Q: What is the target, and where does the antibody sit on it?

A: It is stage III sporulation protein D from Eubacteriales. The site is mostly helical, mixing aromatic and small hydrophobic side chains with charged and polar ones.

Q: Here is the target sequence: MKESIKERVYQIAAYITESGATVRAAARVFDVSKSTVHSDMTVRLPLLDKGSARVVKAILNKNREERHIRGGESTKKKYGKMR

And here is the starting antibody Fv: VH: EVQLQQSGPELVKPGASVKMSCKASGYTFTIDYAHWVKQKPGQGLEWIGYIAVKTGYIKYNEKFKGKATLTSDKSSSTAYMELSSLTSEDSAVYYCARGSSMAYWGQGTLVTVSA VL: DIVMTQSPATLSVTPGDRVSLSCRASQSVSSNLHWYRQKSHESPRLLIKYASESASGIPSRFSGSGSGSDFTLSINSVEPEDVGVYYCQNGRAYPLTFGSGTKLEIK

Co-folded model of the target and the binder:
Amino acid sequence: MKESIKERVYQIAAYITESGATVRAAARVFDVSKSTVHSDMTVRLPLLDKGSARVVKAILNKNREERHIRGGESTKKKYGKMR
Amino acid sequence: EVQLQQSGPELVKPGASVKMSCKASGYTFTIDYAHWVKQKPGQGLEWIGYIAVKTGYIKYNEKFKGKATLTSDKSSSTAYMELSSLTSEDSAVYYCARGSSMAYWGQGTLVTVSA
Amino acid sequence: DIVMTQSPATLSVTPGDRVSLSCRASQSVSSNLHWYRQKSHESPRLLIKYASESASGIPSRFSGSGSGSDFTLSINSVEPEDVGVYYCQNGRAYPLTFGSGTKLEIK
């Protein structure tokens, strides 16, 4: 694995684990495709650090499960704060 | 509450080595980056490198390869930096900073190299 | 190495002023750009991470904007405690690099 790819994988993993960021948010911050973020976290990260990969996987699963909730909560928060 | 405690100031002679430490408490980040940053008196900030404390993965600024050696002890959440072959150009405050965005900073370790 | 150019070098202001500090990268850093303030005899303190995200505990008068190579830190009403040197930092490409800083002074 190229050194530049290891560095990117660790940077993205740190961003996700420190902030709970989505694949889309990380893709924007690191200027890579969503598929690259997904591969970095699900394929490449386990080769470097299985413990971190497990934490990232849990966050990404939680984000996927919460996609409907987050959409509904975001709408509720928006209208709830309008007054 | 995250706190970073660095080892105390060092007064050393040219040609010697010094090893300083940075211990974190209350820090729970999965990838525990420990960055080291040099600041000469009245000057800006210069990145030396980082160590991922839990895995031992290291990245150096090429400028500091051979000068700085980074190590860590994951059980105590402590990062170390050793500076070798000291000259007056190495007199500076050395900060540790933790987190991917350097969110937490130690108080700095003053190194004075004096003949 | 990515060179971070900050302007102005020194900025003298009156409390209550709205100010903007400029940071330019010699190559794109995307949004991986951080801002710090260093008060006299203190460690740097993270203000803004990833171009526009407020760090924990930072007053709302601080905000960041920009992406790619052109970034701005704004202080919408300067307070006397804001005196210090402000640094931007490339977090994208190794070696990580800091700008030369903008010194903020109160008149």

How should I read the results?

A: All structures and binding outcomes here are computed, not measured. Numbering runs sequentially along each chain, without an antibody numbering scheme.

Q: What does the first trial, light-chain S30K, do?

A: It is predicted to be harmless, without helping. This CDR-L1 position trades a hydrogen bond to the backbone of target V29 for packing and a salt bridge with target D31. The two may be worth about the same, and the starting design stays.

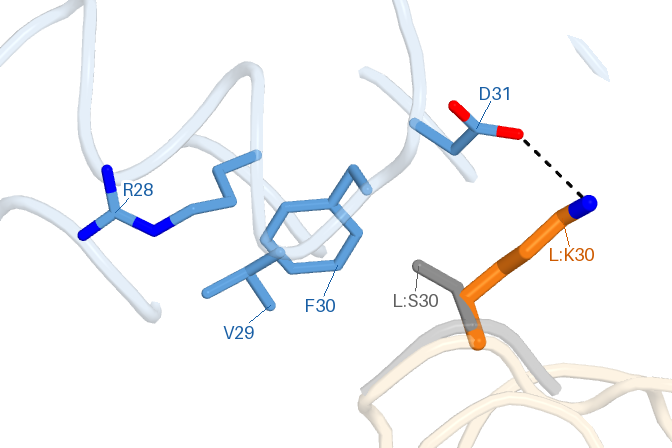
Light-chain S30K near target V29 and D31, with the old side chain gray, the new one orange and target residues blue. The close-ups each come from a single predicted structure, whose polar contacts are dashed; the description keeps to bonds found in a majority of the models.

Q: What about light-chain G91R?

A: Predicted binding is far weaker. The glycine in CDR-L3 hydrogen-bonds through its backbone to target Q11. Arginine instead forms a salt bridge with target E7 in a different pose, suggesting that the original arrangement cannot accommodate it.

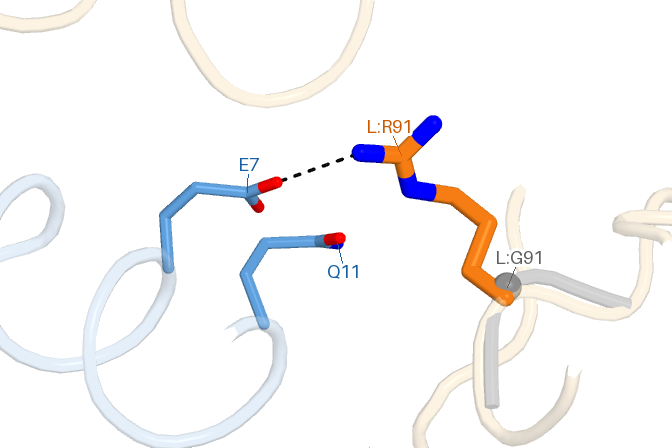
Light-chain G91R with target E7 and Q11, the old binder laid onto the new pose.

Q: And light-chain S31R?

A: Predicted affinity is higher, and the edit is carried forward. Serine only grazes target V29, whereas arginine packs against both R28 and V29. The added contact seems to outweigh placing a positive charge near target R28.

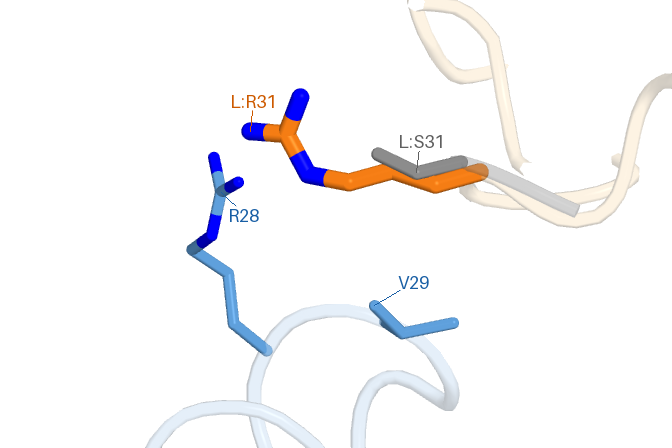
Light-chain S31R beside target R28 and V29.

Q: How does light-chain Y50D fare on that design?

A: It is predicted to be very harmful. The tyrosine in CDR-L2 lies against target Y15 and V29, and with aspartate the antibody cannot be placed reliably. A short, charged side chain is probably a poor substitute for a ring on this hydrophobic patch.

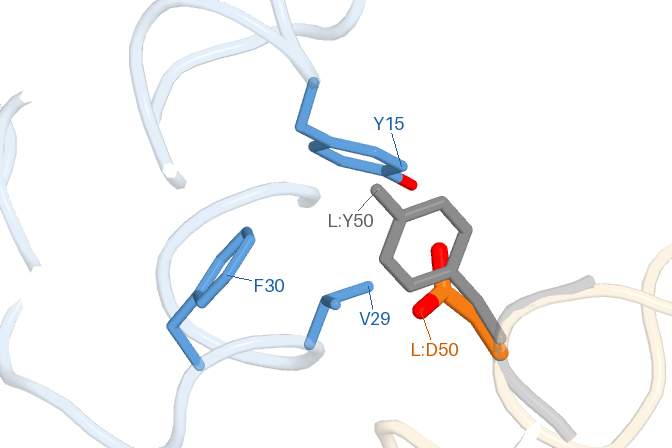
Light-chain Y50D laid onto the earlier design's pose, with target Y15, V29 and F30.

Q: What happens with heavy-chain I31N?

A: Predicted affinity is much lower. The isoleucine in CDR-H1 nestles against target Y10, A13 and A14. The variant has no trustworthy pose to inspect, but asparagine is similar in size, so its polarity is the likely problem.

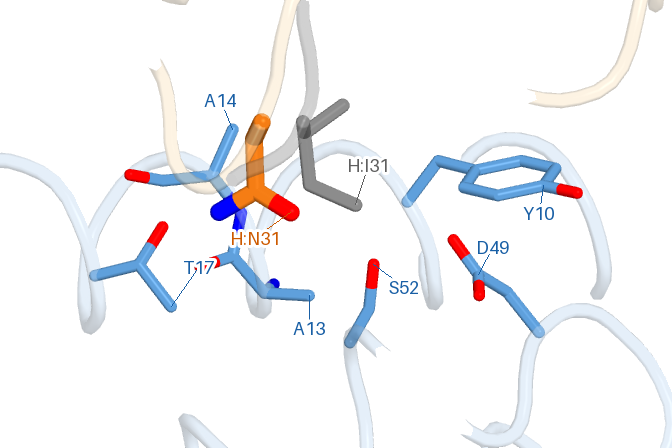
Heavy-chain I31N laid onto the earlier design's pose, near target Y10, A13 and A14.

Q: What does light-chain S30A do?

A: It is predicted to stabilize the complex, and joins the best design so far. In this background serine only brushes target V29 and D31. Alanine packs against target F30, and light-chain E53 gains packing with target Y15. A methyl group may suit the neighboring ring better than a hydroxyl does.

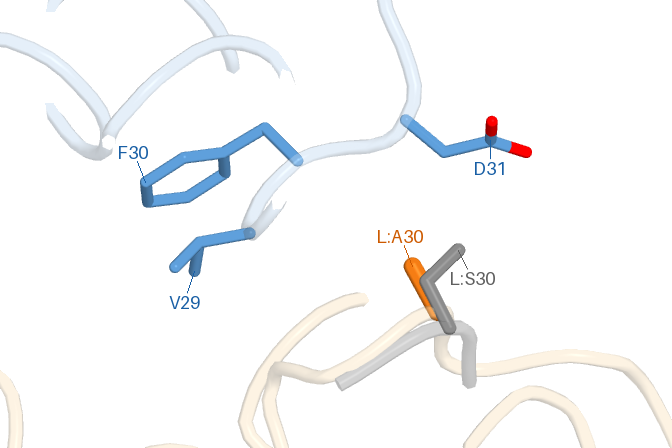
Light-chain S30A with target V29, F30 and D31.

Q: And light-chain Y50L?

A: Predicted binding is much weaker. Leucine still touches target Y15 and V29, and heavy-chain T55 gains contact with target D49. However, light-chain R31 loses its packing and a backbone hydrogen bond with target V29, and light-chain E53 stops packing against target Y15. Hydrophobicity alone seems insufficient: the tyrosine may also position its neighbors.

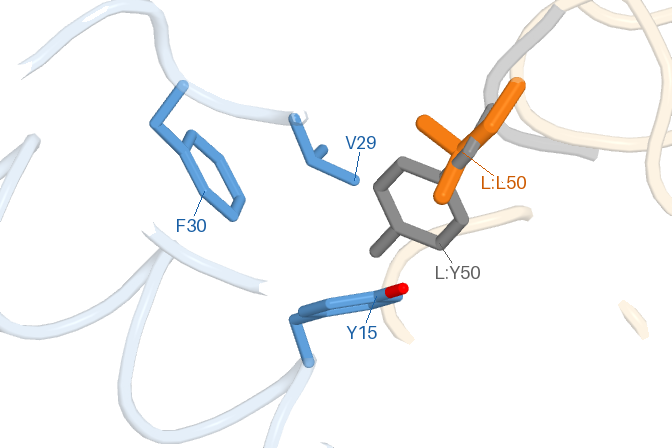
Light-chain Y50L with target Y15, V29 and F30.

Q: How about light-chain R31K?

A: Predicted affinity is essentially unchanged, so arginine stays. Lysine keeps the packing and backbone hydrogen bond with target V29. It gives up contact with target R28 but also avoids that like charge, effects that may cancel.

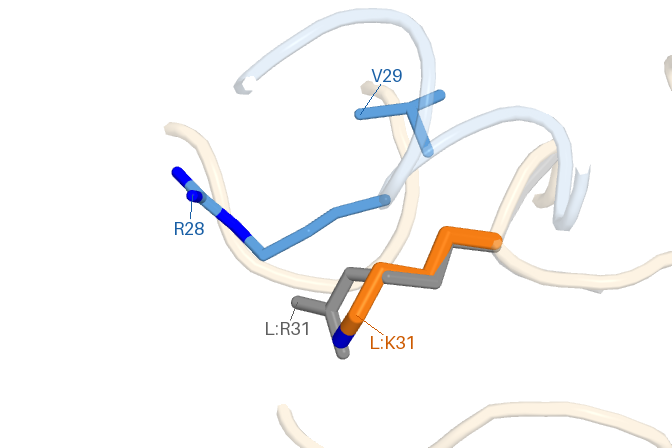
Light-chain R31K beside target R28 and V29.

Q: What comes of light-chain G91N?

A: It is predicted to destabilize the complex greatly. The backbone hydrogen bond to target Q11 survives, and heavy-chain T55 and K59 gain packing. But light-chain R92 loses its own backbone bond to target Q11, while light-chain R31 and E53 lose packing with target V29 and Y15. Glycine's small size or backbone freedom may be what lets this region settle.

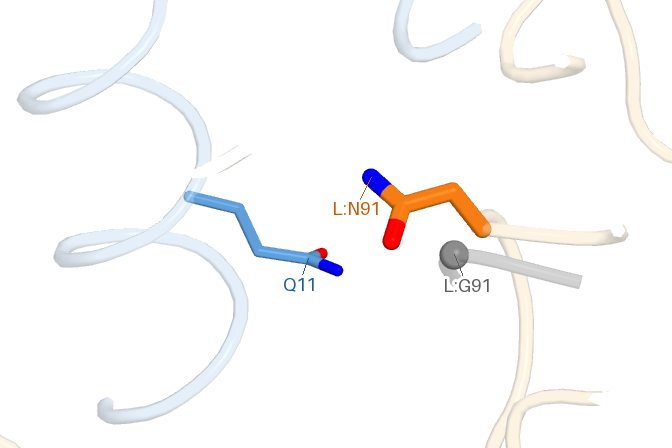
Light-chain G91N beside target Q11.

Q: And heavy-chain S101Y?

A: This edit is predicted to be harmful. The serine in CDR-H3 hardly reaches target E18. Tyrosine packs against it, but light-chain E53 loses its packing with target Y15, so the extra bulk may disturb the fit nearby.

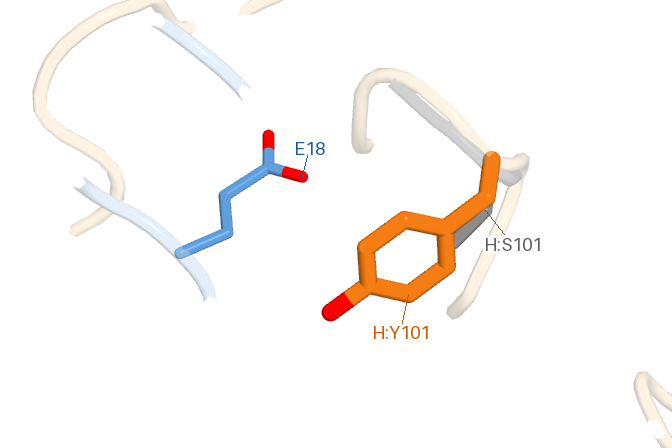
Heavy-chain S101Y beside target E18.

Q: What does light-chain R31D give?

A: Far lower predicted affinity. Although aspartate might be expected to pair with target R28, the pose changes. Arginine's contacts with target R28 and V29 give way to a salt bridge with target K6 and a hydrogen bond to target Y10. The long side chain shared by arginine and lysine may matter more than an opposite charge.

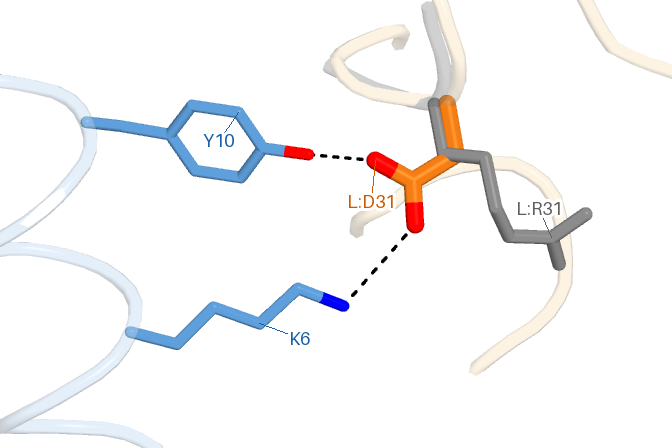
Light-chain R31D with target K6 and Y10, the old binder laid onto the new pose.

Q: What about light-chain Y50R?

A: Predicted binding is far weaker. Arginine still lies against target Y15 and V29, and heavy-chain Y33 and T55 gain contacts. Yet light-chain R31 loses its hold on target V29, and light-chain E53 its hydrogen bond to target Y15. As with leucine, reaching the same residues apparently cannot replace the ring's shape.

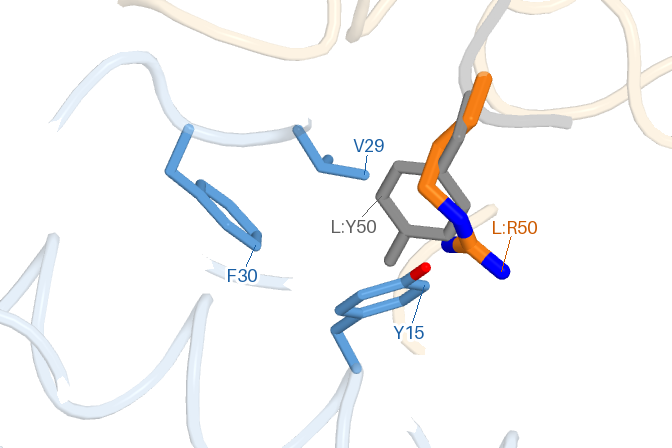
Light-chain Y50R with target Y15, V29 and F30.

Q: How does heavy-chain A52L fare?

A: It is predicted to be helpful and is carried forward. The alanine in CDR-H2 makes no consistent contact, while leucine reaches target Y10, plausibly filling a gap beside the ring. Heavy-chain Y33 also gains a hydrogen bond to the backbone of target Q11, heavy-chain Y57 gains one to target E7, and heavy-chain T55 packs against target D49.

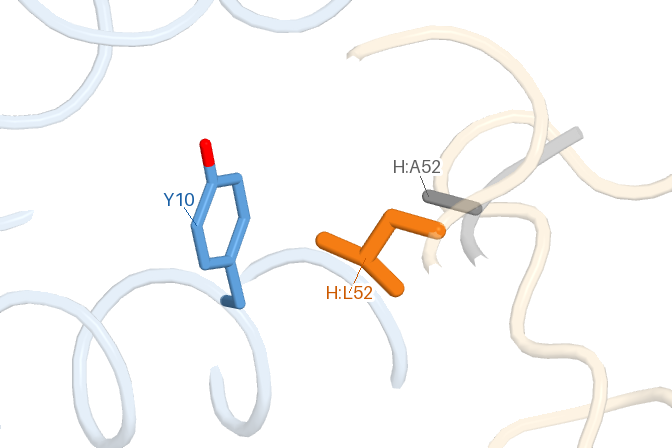
Heavy-chain A52L beside target Y10.

Q: And light-chain R92Y?

A: Predicted binding is about as strong as before, so the edit is not kept. Arginine hydrogen-bonds to the backbone of target F30 and, through its own backbone, to target Q11. Tyrosine packs against target F30 instead, apparently an even exchange.

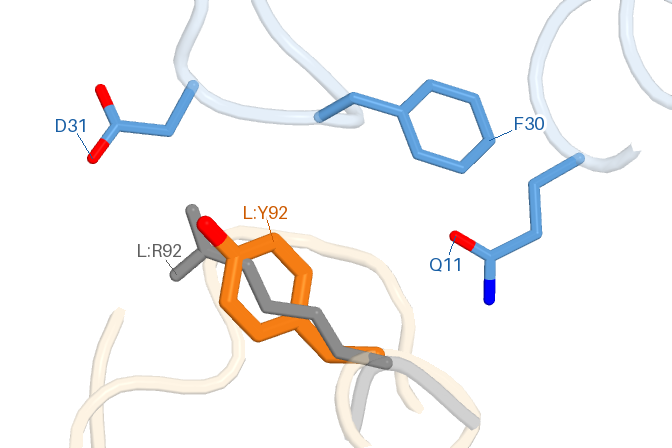
Light-chain R92Y with target Q11, F30 and D31.

Q: What happens with the reversal, light-chain A30S?

A: It is predicted to be harmless but no improvement, so alanine stays. By now alanine only skims target V29, F30 and D31. Serine hydrogen-bonds to the backbone of target V29, while light-chain R31 loses its contacts there and light-chain R92 loses its bond to target Q11. Alanine's earlier advantage may depend on its surroundings.

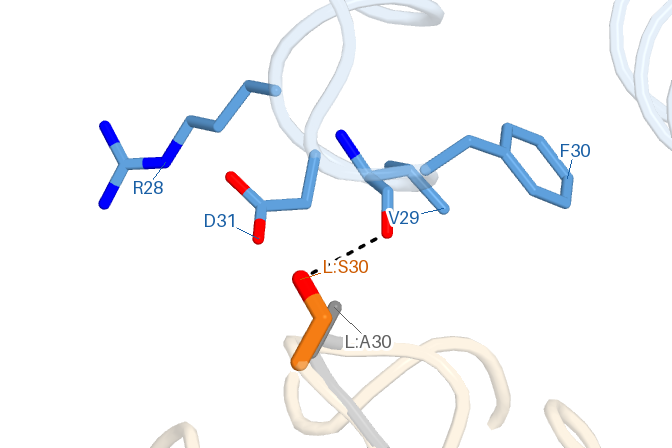
Light-chain A30S with target R28, V29, F30 and D31.

Q: What about heavy-chain S100R?

A: Predicted affinity is lower. Serine hydrogen-bonds to target E18 through both backbone and side chain. Arginine keeps only the backbone bond and packs against target Q11 and A14. Light-chain N32 gains a hydrogen bond to target V29, but light-chain R31 loses one, and light-chain G91 and R92 lose theirs to target Q11, which arginine may crowd.

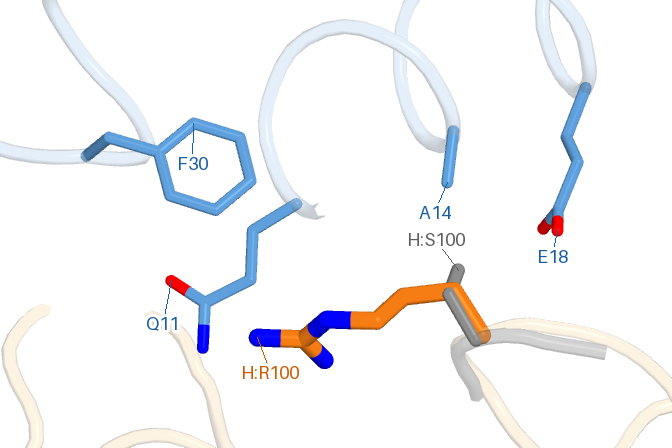
Heavy-chain S100R with target Q11, A14 and E18.

Q: Which design is best overall?

A: The one combining light-chain S30A/S31R with heavy-chain A52L. Its predicted binding is far stronger than the starting design's, and its interface is modelled with confidence.

Its sequence is: VH: EVQLQQSGPELVKPGASVKMSCKASGYTFTIDYAHWVKQKPGQGLEWIGYILVKTGYIKYNEKFKGKATLTSDKSSSTAYMELSSLTSEDSAVYYCARGSSMAYWGQGTLVTVSA VL: DIVMTQSPATLSVTPGDRVSLSCRASQSVARNLHWYRQKSHESPRLLIKYASESASGIPSRFSGSGSGSDFTLSINSVEPEDVGVYYCQNGRAYPLTFGSGTKLEIK

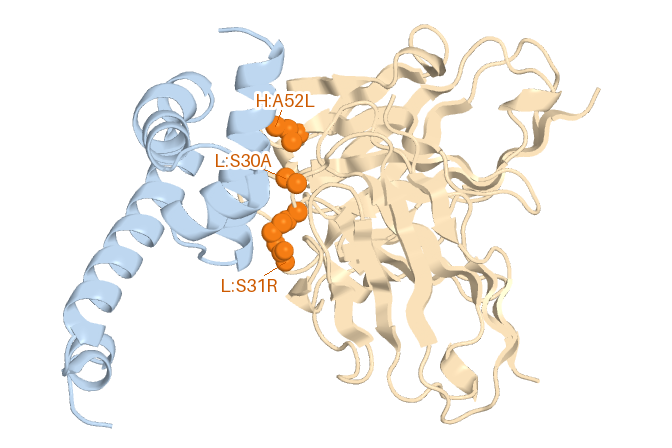
The whole final complex, with the target pale blue, the binder pale orange and side chains that differ from the start as orange spheres.

Q: So what does this target want from a binder?

A: The predictions favor hydrophobic side chains around target Y10, namely heavy-chain I31 and L52, and a tyrosine at light-chain 50 against target Y15 and V29. They favor a long arginine or lysine at light-chain 31, glycine at light-chain 91 beside target Q11, and serines at heavy-chain 100 and 101 near target E18. Light-chain 30 and 92 are more tolerant. Heavy-chain Y33, Y57 and K59 and light-chain Y94 also support the modelled interface around target E7, Y10 and Q11, though no trial tests them.

The predictions argue against asparagine at heavy-chain 31, aspartate at light-chain 31, replacing light-chain Y50, and adding bulk at light-chain 91 or heavy-chain 100 and 101. They tend to favor edits that add packing where contact is sparse while leaving the neighboring contacts intact.